User: The target is the DUF5615 domain-containing protein from Candidatus Pacearchaeota archaeon.

Target sequence: MLKTKFLSDEDVDARLVKYLIKEGVDISYGEKGLNNSKLYSFACEENRAILTRDKDFLNTEFFSASNLPLILVLRIHPPELSKLKPKVLNFIKNLSEDKLRKTWELREEGAILVGT

Starting antibody Fv, heavy chain (HC) and light chain (LC), each numbered sequentially: VH: QVQLVESGPGRVKPSQTLSLTCTVSGDSVSRRGYLWNWIRQPAGKELEWIGRINSGGSPSYNPSLKSRVTISVDRSKNEFSLTLNSVTAADTAVYFCGRKKHGEGISYWGQGTLVTVSS VL: AIQMTQSPSTLSASVGDRVTITCRASQDVYEELAWYQQKPGKAPKLLIYDADTLQSGVPTRFSGSGSGTEFTLTISSLQPDDFASYYCQQILTLYTFGRGTKVEIK

This is the structural model for those sequences.
Amino acid sequence: MLKTKFLSDEDVDARLVKYLIKEGVDISYGEKGLNNSKLYSFACEENRAILTRDKDFLNTEFFSASNLPLILVLRIHPPELSKLKPKVLNFIKNLSEDKLRKTWELREEGAILVGT
Amino acid sequence: QVQLVESGPGRVKPSQTLSLTCTVSGDSVSRRGYLWNWIRQPAGKELEWIGRINSGGSPSYNPSLKSRVTISVDRSKNEFSLTLNSVTAADTAVYFCGRKKHGEGISYWGQGTLVTVSS
Amino acid sequence: AIQMTQSPSTLSASVGDRVTITCRASQDVYEELAWYQQKPGKAPKLLIYDADTLQSGVPTRFSGSGSGTEFTLTISSLQPDDFASYYCQQILTLYTFGRGTKVEIK
Repeated sequence: MLKTKFLSDEDVDARLVKYLIKEGVDISYGEKGLNNSKLYSFACEENRAILTRDKDFLNTEFFSASNLPLILVLRIHPPELSKLKPKVLNFIKNLSEDKLRKTWELREEGAILVGT
Repeated sequence: QVQLVESGPGRVKPSQTLSLTCTVSGDSVSRRGYLWNWIRQPAGKELEWIGRINSGGSPSYNPSLKSRVTISVDRSKNEFSLTLNSVTAADTAVYFCGRKKHGEGISYWGQGTLVTVSS
Repeated sequence: AIQMTQSPSTLSASVGDRVTITCRASQDVYEELAWYQQKPGKAPKLLIYDADTLQSGVPTRFSGSGSGTEFTLTISSLQPDDFASYYCQQILTLYTFGRGTKVEIK
């Protein structure tokens, strides 16, 4: 298993983050009130993948994933914890080199690579 | 008081390896929230960011130098190091180490050390 | 990599002048920009980060503005101590410097 570290945006349910920690994922929250550029810069500096619900991170021209492990944007609606937990954990536990430095959109049907 | 001091040989032969160390006093290279940087400046020319290392020991590098550069940290000595392989005359510069806080600029700099690449 | 284009490369000015230096990023860097002052033989000194936030201990005649791709450093009334080179640096990722602006006595 890759030992990818994560940084969670504040819009991600704290119960999901707590669950991931319990399952052995190295994940922390960014400081409250960080705008997206600060969160992105901090994640790059800490070499942490971003976990977020913010669709702005799908704009790969502005938030290139080449400078951090990856960006994972949660797009499951409604954001039920029972759905999120297994899908997010499965994505993280099955990370491989080919998924790194890319932006991923996690939907009901699975993880979708974001182009460009 | 935070102080950074570069050390290493002042002269390196072409095709060999340049190695520098930055000794940190008044702070810890393990302190979270800080980045430890290397920057260089050829005589009369522009500043060039070489790379950084975070408190967890994870480095990032200028893409133009990435194939030749390694930055590492020695927590027991409270130091971080730069290695640049296969040097040429174009690598002659003053080399600075610097501390950056997350969200801010590089506010603490060493005095710089000149490295000359010559036969 | 994010390229930073700084202008002018050299500027001649007199004490008391208002001095303006520009920096353009090749892509959106938001407010993630720093400005440095460097005198010959010395390490750079941080003046401004986040485009407009003055570093502690820096005189208030220095100010920064801009966001996105275009940024400006202003010295409201040039002092003798301000004849130096000035560099912008994007601090969003991989911290690219501009090529510098030398401010010389007229």

Structures and the direction of every change in binding here are computed predictions, and no measurement has confirmed them. First design: Y to T at position 95 of LC, in CDR-L3. Does it reduce the binder's predicted affinity for the target?

Advisor: Yes, affinity is predicted to fall, and by a lot, so the starting design remains the incumbent. Y95 hydrogen-bonds to the target's E45 and lies against it. With T95, the model no longer gives a binding arrangement it can trust. A likely reason is size: threonine is much smaller and has no ring to cover E45.

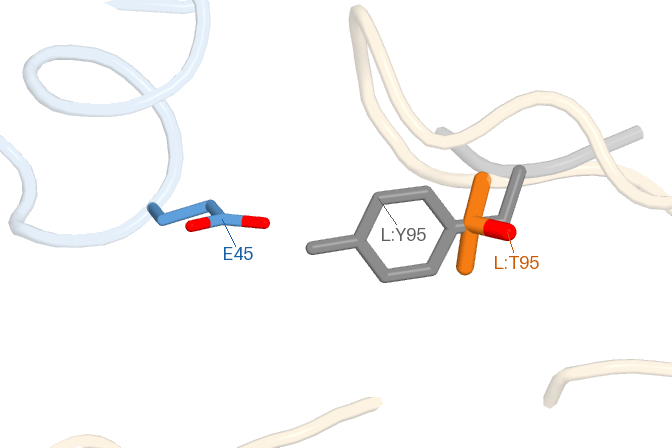
Y to T at position 95 of LC, old side chain gray and new one orange, beside the target's E45 in blue. Here and below, any dashes link polar atoms that lie close in one sampled model; the description keeps to bonds found in a majority of the models.

User: The next design pairs L to S at position 35 of HC, in CDR-H1, with I to L at position 91 of LC, in CDR-L3. Would you expect it to bind the target less or more avidly than the incumbent?

Advisor: Less avidly, by prediction, and the incumbent stays. L35 rests against the target's E45, while S35 hardly reaches it. I91 makes a backbone hydrogen bond to the target's S41; L91 loses it, and so does its neighbor L92. The smaller serine probably gives up contact, but the two changes came together, so the loss can't be assigned to either.

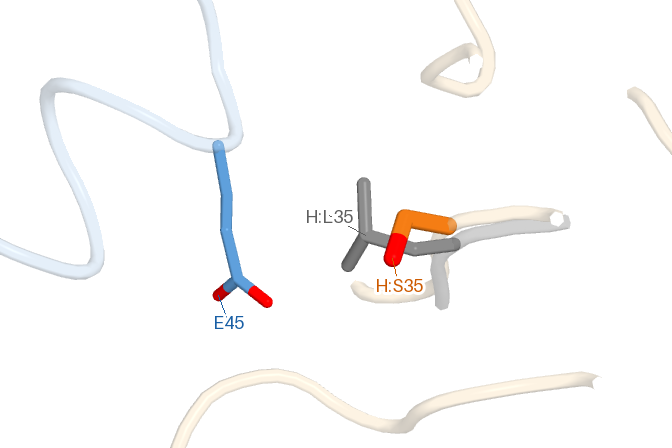
L to S at position 35 of HC, beside the target's E45.

User: If S became D at position 58 of HC, in CDR-H2, and H became N at position 102 of HC, in CDR-H3, would you call the predicted result a stronger or weaker binder?

Advisor: Stronger, by prediction, and this design becomes the incumbent. S58 has a hydrogen bond to the target's N47. D58 keeps it, sits against N47 and adds a salt bridge with K5. H102 touches the target's F42, E45 and E46 and hydrogen-bonds to both glutamates; N102 keeps those bonds and the F42 contact. The new negative charge facing a lysine plausibly helps, though the pair was judged as a whole.

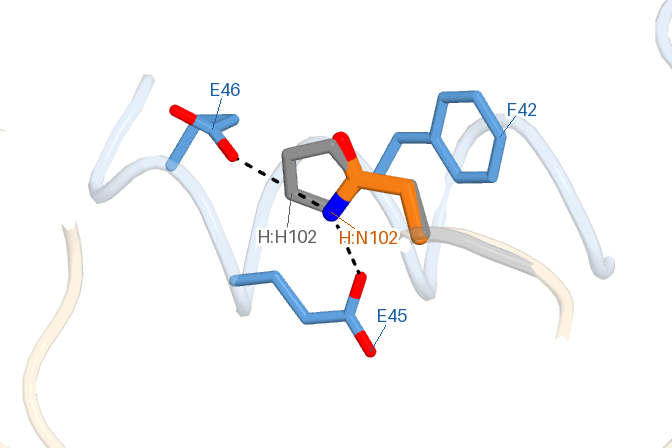
H to N at position 102 of HC, beside the target's F42, E45 and E46.

User: Now N to P at position 102 of HC. Does this change reduce the predicted affinity for the target?

Advisor: Yes, affinity is predicted to drop sharply, so N102 stays in the incumbent. N102 hydrogen-bonds to the target's E45 and E46 and touches F42. For P102 the model offers no reliable binding arrangement. Proline's side chain has no polar group with which to replace those hydrogen bonds, which probably contributes.

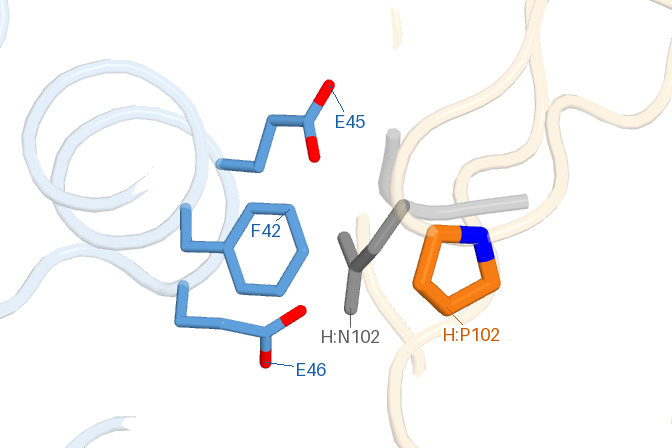
N to P at position 102 of HC, the variant laid onto the earlier design's pose, beside the target's F42, E45 and E46.

User: The next design makes two changes in CDR-L3 of LC: T to S at position 93 and L to M at position 94. Is it predicted to bind less or more avidly than the incumbent?

Advisor: Less avidly, so the incumbent is unchanged. T93 lies against the target's Y40; S93 trades that for a hydrogen bond to N67. L94 touches N67, and M94 still does. Nearby, L92 loses its backbone hydrogen bond to the target's S41. Losing that bond and the Y40 contact may outweigh the new one, but the two changes can't be separated.

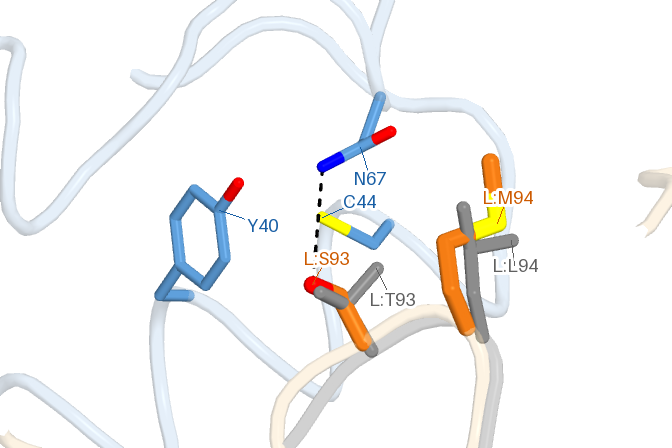
T to S at position 93 and L to M at position 94 of LC, beside the target's Y40, C44 and N67.

User: If G were changed to D at position 56 of HC, in CDR-H2, would the predicted binder be stronger or weaker?

Advisor: Stronger, by prediction, and D56 is carried forward in the new incumbent. G56 has no lasting contact with the target. D56 forms a salt bridge with the target's K5, the lysine that D58 also engages. As this is a single change, the gain belongs to it, and the added opposite charge is the natural explanation. The model also now places R32 of HC near the target's R48, two like charges.

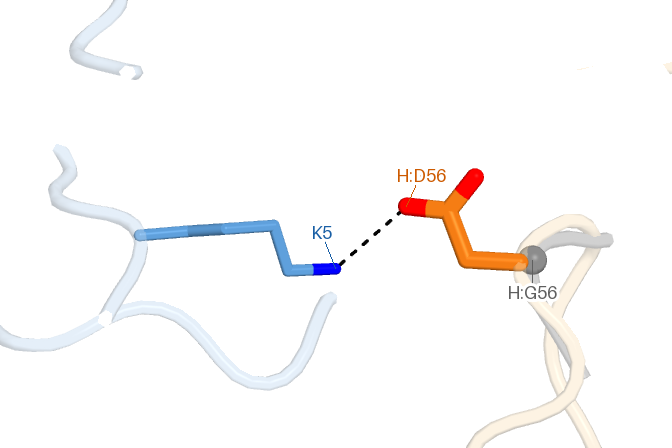
G to D at position 56 of HC, beside the target's K5.

User: Next, R to S at position 32 of HC, in CDR-H1, together with I to V at position 91 of LC. Does this pair reduce the predicted affinity?

Advisor: Yes, affinity is predicted to decrease greatly, and the incumbent stands. R32 sits near the target's R48, and S32 makes no lasting contact. V91 keeps the backbone hydrogen bond to the target's S41 that I91 makes. L92 of LC loses its own backbone bond to S41, while G103 of HC gains one to K38. These modest shifts don't explain so large a fall.

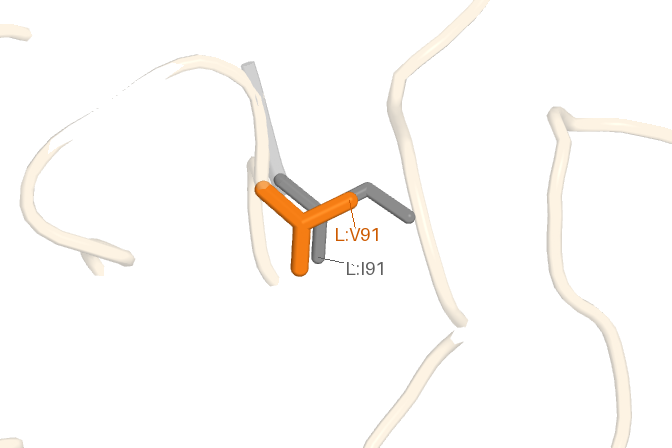
I to V at position 91 of LC, with no target residue close enough to be drawn.

User: Two tryptophans next: N to W at position 102 of HC and Y to W at position 30 of LC, in CDR-L1. Less or more avid than the incumbent, by prediction?

Advisor: Far less avid, and neither change is kept. N102 hydrogen-bonds to the target's E45 and E46; W102 loses both bonds and spreads over the target's E31, L34, K38 and F42. W30 keeps Y30's contacts with S37 and F63 and adds F62. Elsewhere, E32 of LC lets go of the target's S37, and I91 loses its backbone bond to S41. The bulky, mostly nonpolar W102 probably suits the two glutamates poorly, though W30 may share the blame.

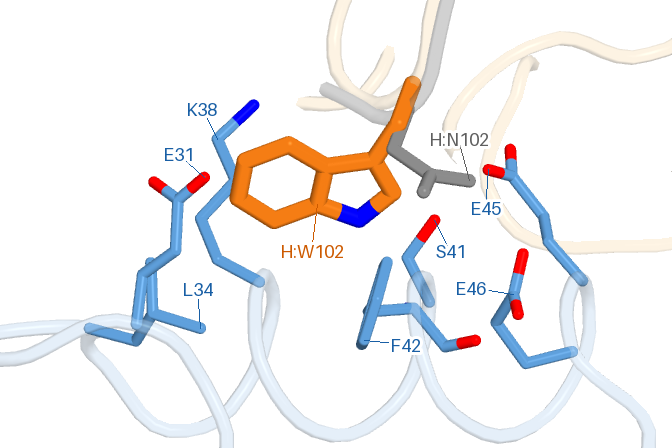
N to W at position 102 of HC, beside the target's E31, L34, K38, S41, F42, E45 and E46.

User: If I to V at position 91 of LC were made alone, would you call the predicted result stronger or weaker?

Advisor: Neither; it is predicted to be comparable, and the incumbent keeps I91. V91 makes the same backbone hydrogen bond to the target's S41. T93 gains a hydrogen bond to N67, while L92 loses its backbone bond to S41. Valine is only slightly smaller than isoleucine, which fits the small effect.

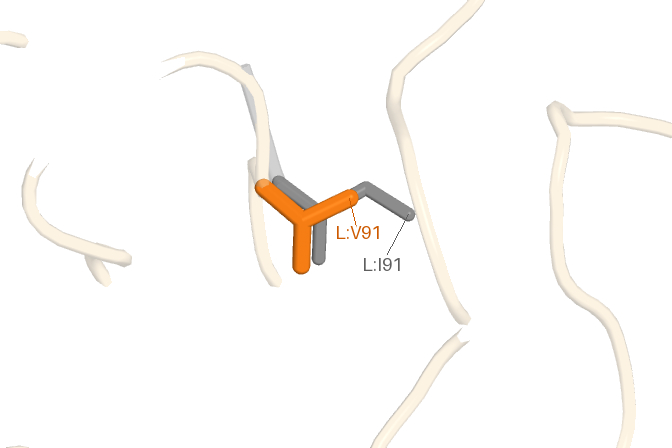
I to V at position 91 of LC alone, with no target residue close enough to be drawn.

User: Y to F at position 95 of LC removes only a hydroxyl group. Does it reduce the predicted affinity?

Advisor: Yes, affinity is predicted to fall by a large margin, and Y95 stays. Y95 hydrogen-bonds to the target's E45 and rests against it; F95 loses the bond and nearly all of the contact. On HC, N102 gives up its hydrogen bond to E45 but now lies against it, and G103 gains backbone bonds to K38 and E45. Those gains don't compensate. The ring alone seems not to be enough: the hydroxyl appears to matter.

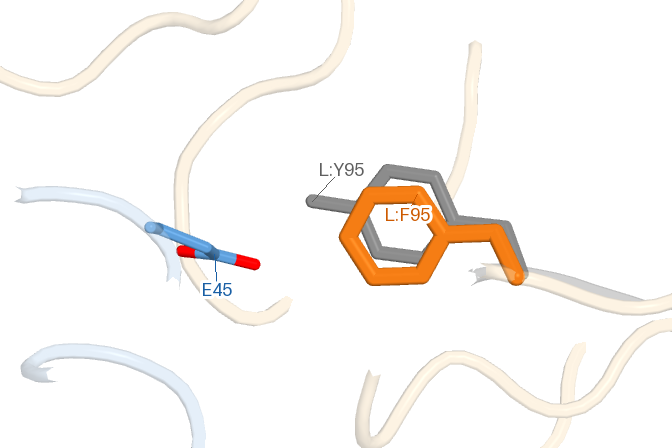
Y to F at position 95 of LC, beside the target's E45.

User: Three LC changes now: E to K at position 31 in CDR-L1, D to S at position 52 in CDR-L2, and L to R at position 92 in CDR-L3. Less or more avid than the incumbent?

Advisor: More avid, by prediction, and all three enter the new incumbent. L92 touches the target's S37 and Y40 and makes a backbone hydrogen bond to S41. R92 gives up that bond, but its side chain hydrogen-bonds to S37 and to the backbone of F62, and lies against Y40 and F62. E31 had only a slight contact with N35 and S37, and K31 has none; position 52 touches nothing before or after. Y30 shifts from F63 toward N35 and K38. The long, polar arginine is the likeliest contributor, but no design here tests it alone.

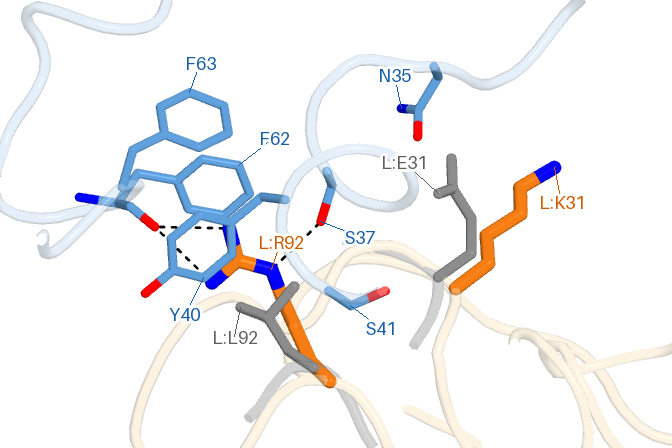
L to R at position 92 and E to K at position 31 of LC, beside the target's N35, S37, Y40, S41, F62 and F63.

User: If R became S at position 32 of HC, with nothing else changed, would the predicted binder be stronger or weaker?

Advisor: Neither; affinity is predicted to hold about level, and R32 remains. R32 lies near the target's R48, and S32 has no lasting contact. Removing one of two like charges might be expected to help, but the nearness seems to cost little. Neither this change nor I to V at 91 did much alone, so the large fall when they were paired stays unexplained.

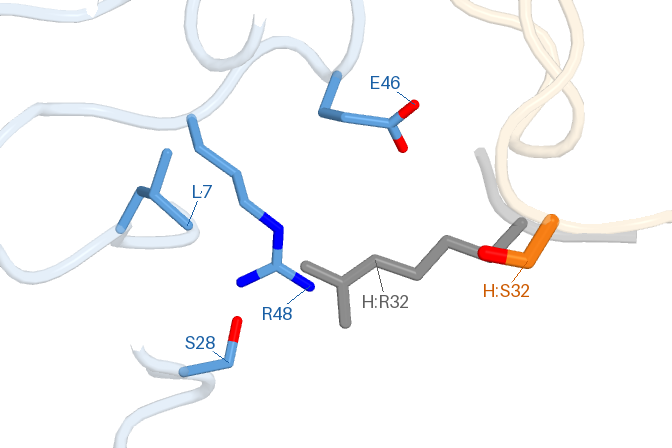
R to S at position 32 of HC, beside the target's L7, S28, E46 and R48.

User: Next, two changes in CDR-L3 of LC: R to K at position 92 and Y to R at position 95. Does the pair reduce the predicted affinity?

Advisor: Yes, affinity is predicted to drop severely, and the incumbent is kept. R92 bonds to the target's S37 and the backbone of F62, and Y95 bonds to E45. With K92 and R95, the model finds no dependable binding arrangement. An arginine facing E45 has a suitable charge, but that evidently doesn't rescue the design, perhaps because tyrosine's ring is gone. The share due to K92 is unknown.

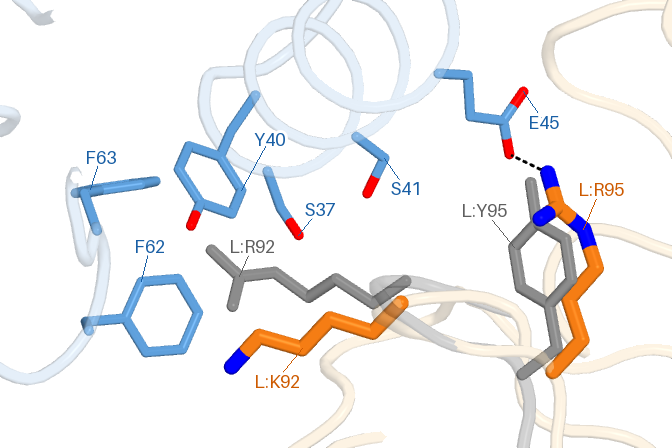
R to K at position 92 and Y to R at position 95 of LC, beside the target's S37, Y40, S41, E45, F62 and F63.

User: Three LC changes: Y to H at position 30, E to D at position 32, both in CDR-L1, and R to L at position 92. Less or more avid than the incumbent?

Advisor: Less avid, by prediction, so none is adopted. Y30 touches the target's N35, S37 and K38; H30 keeps only S37. E32 hydrogen-bonds to S37 and S41; D32 keeps the S37 bond and gains a salt bridge with K38. L92 regains the backbone bond to S41 but loses R92's side-chain hydrogen bonds and its contact with F62. Less reach at 30 and 92 is a plausible cause, shared among three changes.

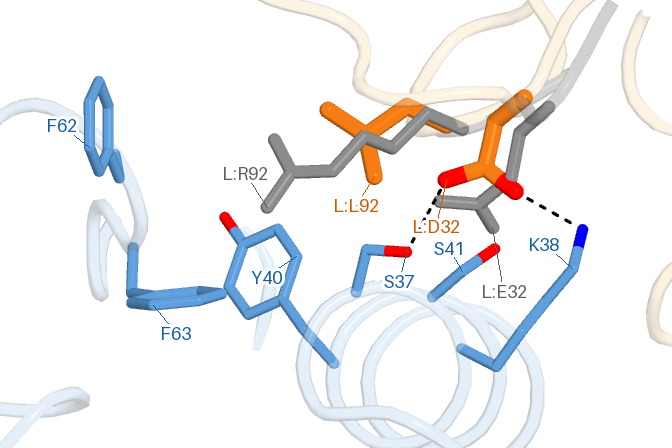
R to L at position 92 and E to D at position 32 of LC, beside the target's S37, K38, Y40, S41, F62 and F63.

User: If G became L at position 33 of HC, K became R at position 100 of HC, and Y became F at position 30 of LC, would the predicted result be stronger or weaker?

Advisor: Much weaker, by prediction, and the incumbent holds. R100 keeps K100's salt bridge with the target's E45. G33 grazes E46, and L33 adds only faint contact with E31 and F42. F30 stays against S37 but loses N35 and K38, and E32 of LC no longer lies against K38. The lost CDR-L1 contacts may matter, but they hardly account for the size of the fall.

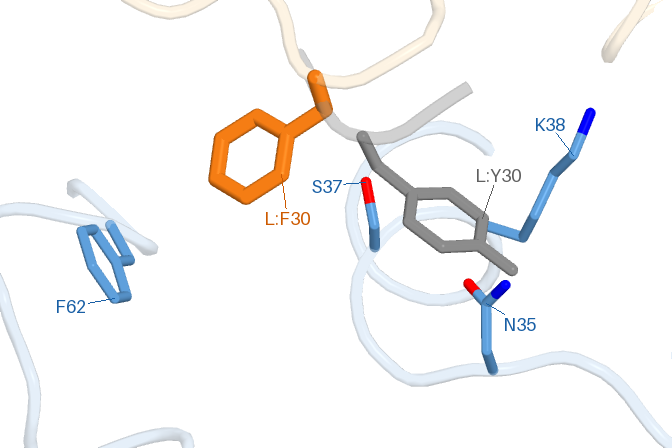
Y to F at position 30 of LC, beside the target's N35, S37, K38 and F62.

User: Next, N to P at position 102 of HC with I to S at position 91 and R to L at position 92 of LC. Does this design reduce the predicted affinity?

Advisor: Yes, affinity is predicted to fall heavily, and the incumbent is unchanged. P102 still touches the target's F42 but loses N102's hydrogen bond to E45. L92 touches S37 and Y40 but loses R92's hydrogen bonds and F62. Position 91 has only a marginal contact either way. D58 of HC also loses its bond to N47, and D56 now sits near E46, a like charge. Losing polar side chains at 102 and 92 probably hurts, in proportions unknown.

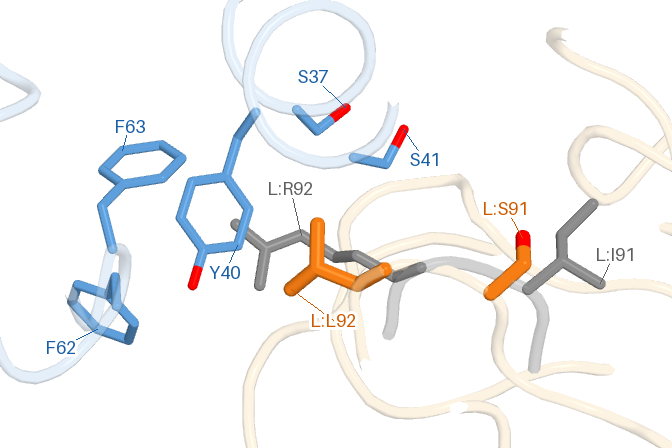
R to L at position 92 and I to S at position 91 of LC, beside the target's S37, Y40, S41, F62 and F63.

User: Then D to S at position 28, in CDR-L1, and Y to V at position 95, both on LC. Less or more avid than the incumbent?

Advisor: Far less avid, by prediction, and the incumbent remains. D28 lies against the target's F62, which S28 only grazes. Y95 has its hydrogen bond and contact with E45; V95 has neither. On HC, R52 loses its bond to the backbone of C44, and D58 loses its bond to N47. Valine is small and can't hydrogen-bond through its side chain, a probable factor, though D28 changed too.

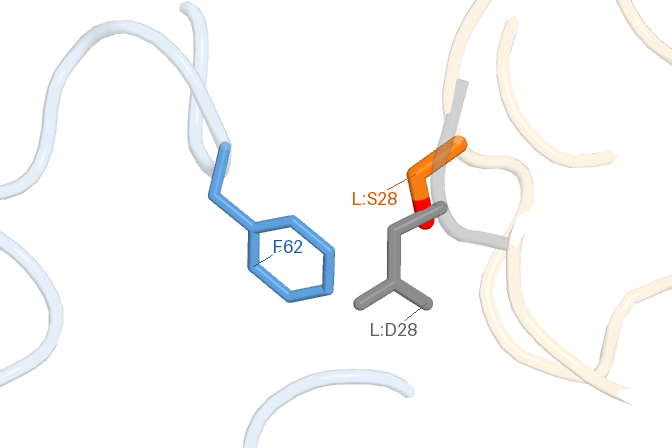
D to S at position 28 of LC, beside the target's F62.

User: Which design is the best overall?

Advisor: The incumbent from the design that introduced R92. Relative to the start it carries S58D, H102N and G56D on HC, and E31K, D52S and L92R on LC, and it is predicted to bind far better.

Best design, HC and LC: VH: QVQLVESGPGRVKPSQTLSLTCTVSGDSVSRRGYLWNWIRQPAGKELEWIGRINSDGDPSYNPSLKSRVTISVDRSKNEFSLTLNSVTAADTAVYFCGRKKNGEGISYWGQGTLVTVSS VL: AIQMTQSPSTLSASVGDRVTITCRASQDVYKELAWYQQKPGKAPKLLIYDASTLQSGVPTRFSGSGSGTEFTLTISSLQPDDFASYYCQQIRTLYTFGRGTKVEIK

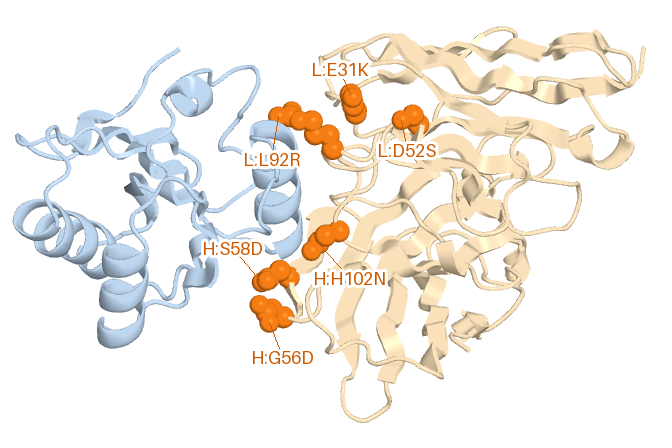
The whole final complex, target pale blue and binder pale orange, with the side chains that differ from the start as orange spheres.

User: What does this target want from a binder, then?

Advisor: The predictions favor a binder that answers the target's charges and keeps polar side chains at a few key points. At position 95 of LC they favor tyrosine, ring and hydroxyl together, against E45: T and F each fail badly alone, and R and V fail in pairs. At 102 of HC they favor a small polar residue such as asparagine near F42, E45 and E46. Proline is best avoided there, and tryptophan looks poor, though it was tried only alongside another change.

Near K5, they favor acids at 56 and 58 of HC. D56 earns its gain alone; D58 arrived with N102. K100 of HC pairs with E45, and D50 of LC with K38, so those charges look worth keeping, though D50 was never varied and R100, which keeps the salt bridge, appeared only in a losing group.

At 92 of LC, arginine seems to suit S37, Y40 and F62, with leucine and lysine appearing only in weaker groups. At 30 of LC, tyrosine reaches N35, S37 and K38; H, F and W all came in losing groups, so its importance is likely but unproven. The same caution applies to L35 of HC against E45 and D28 of LC against F62. By contrast, 32 of HC and 91 of LC tolerate a modest change alone, but the predictions warn against making both at once.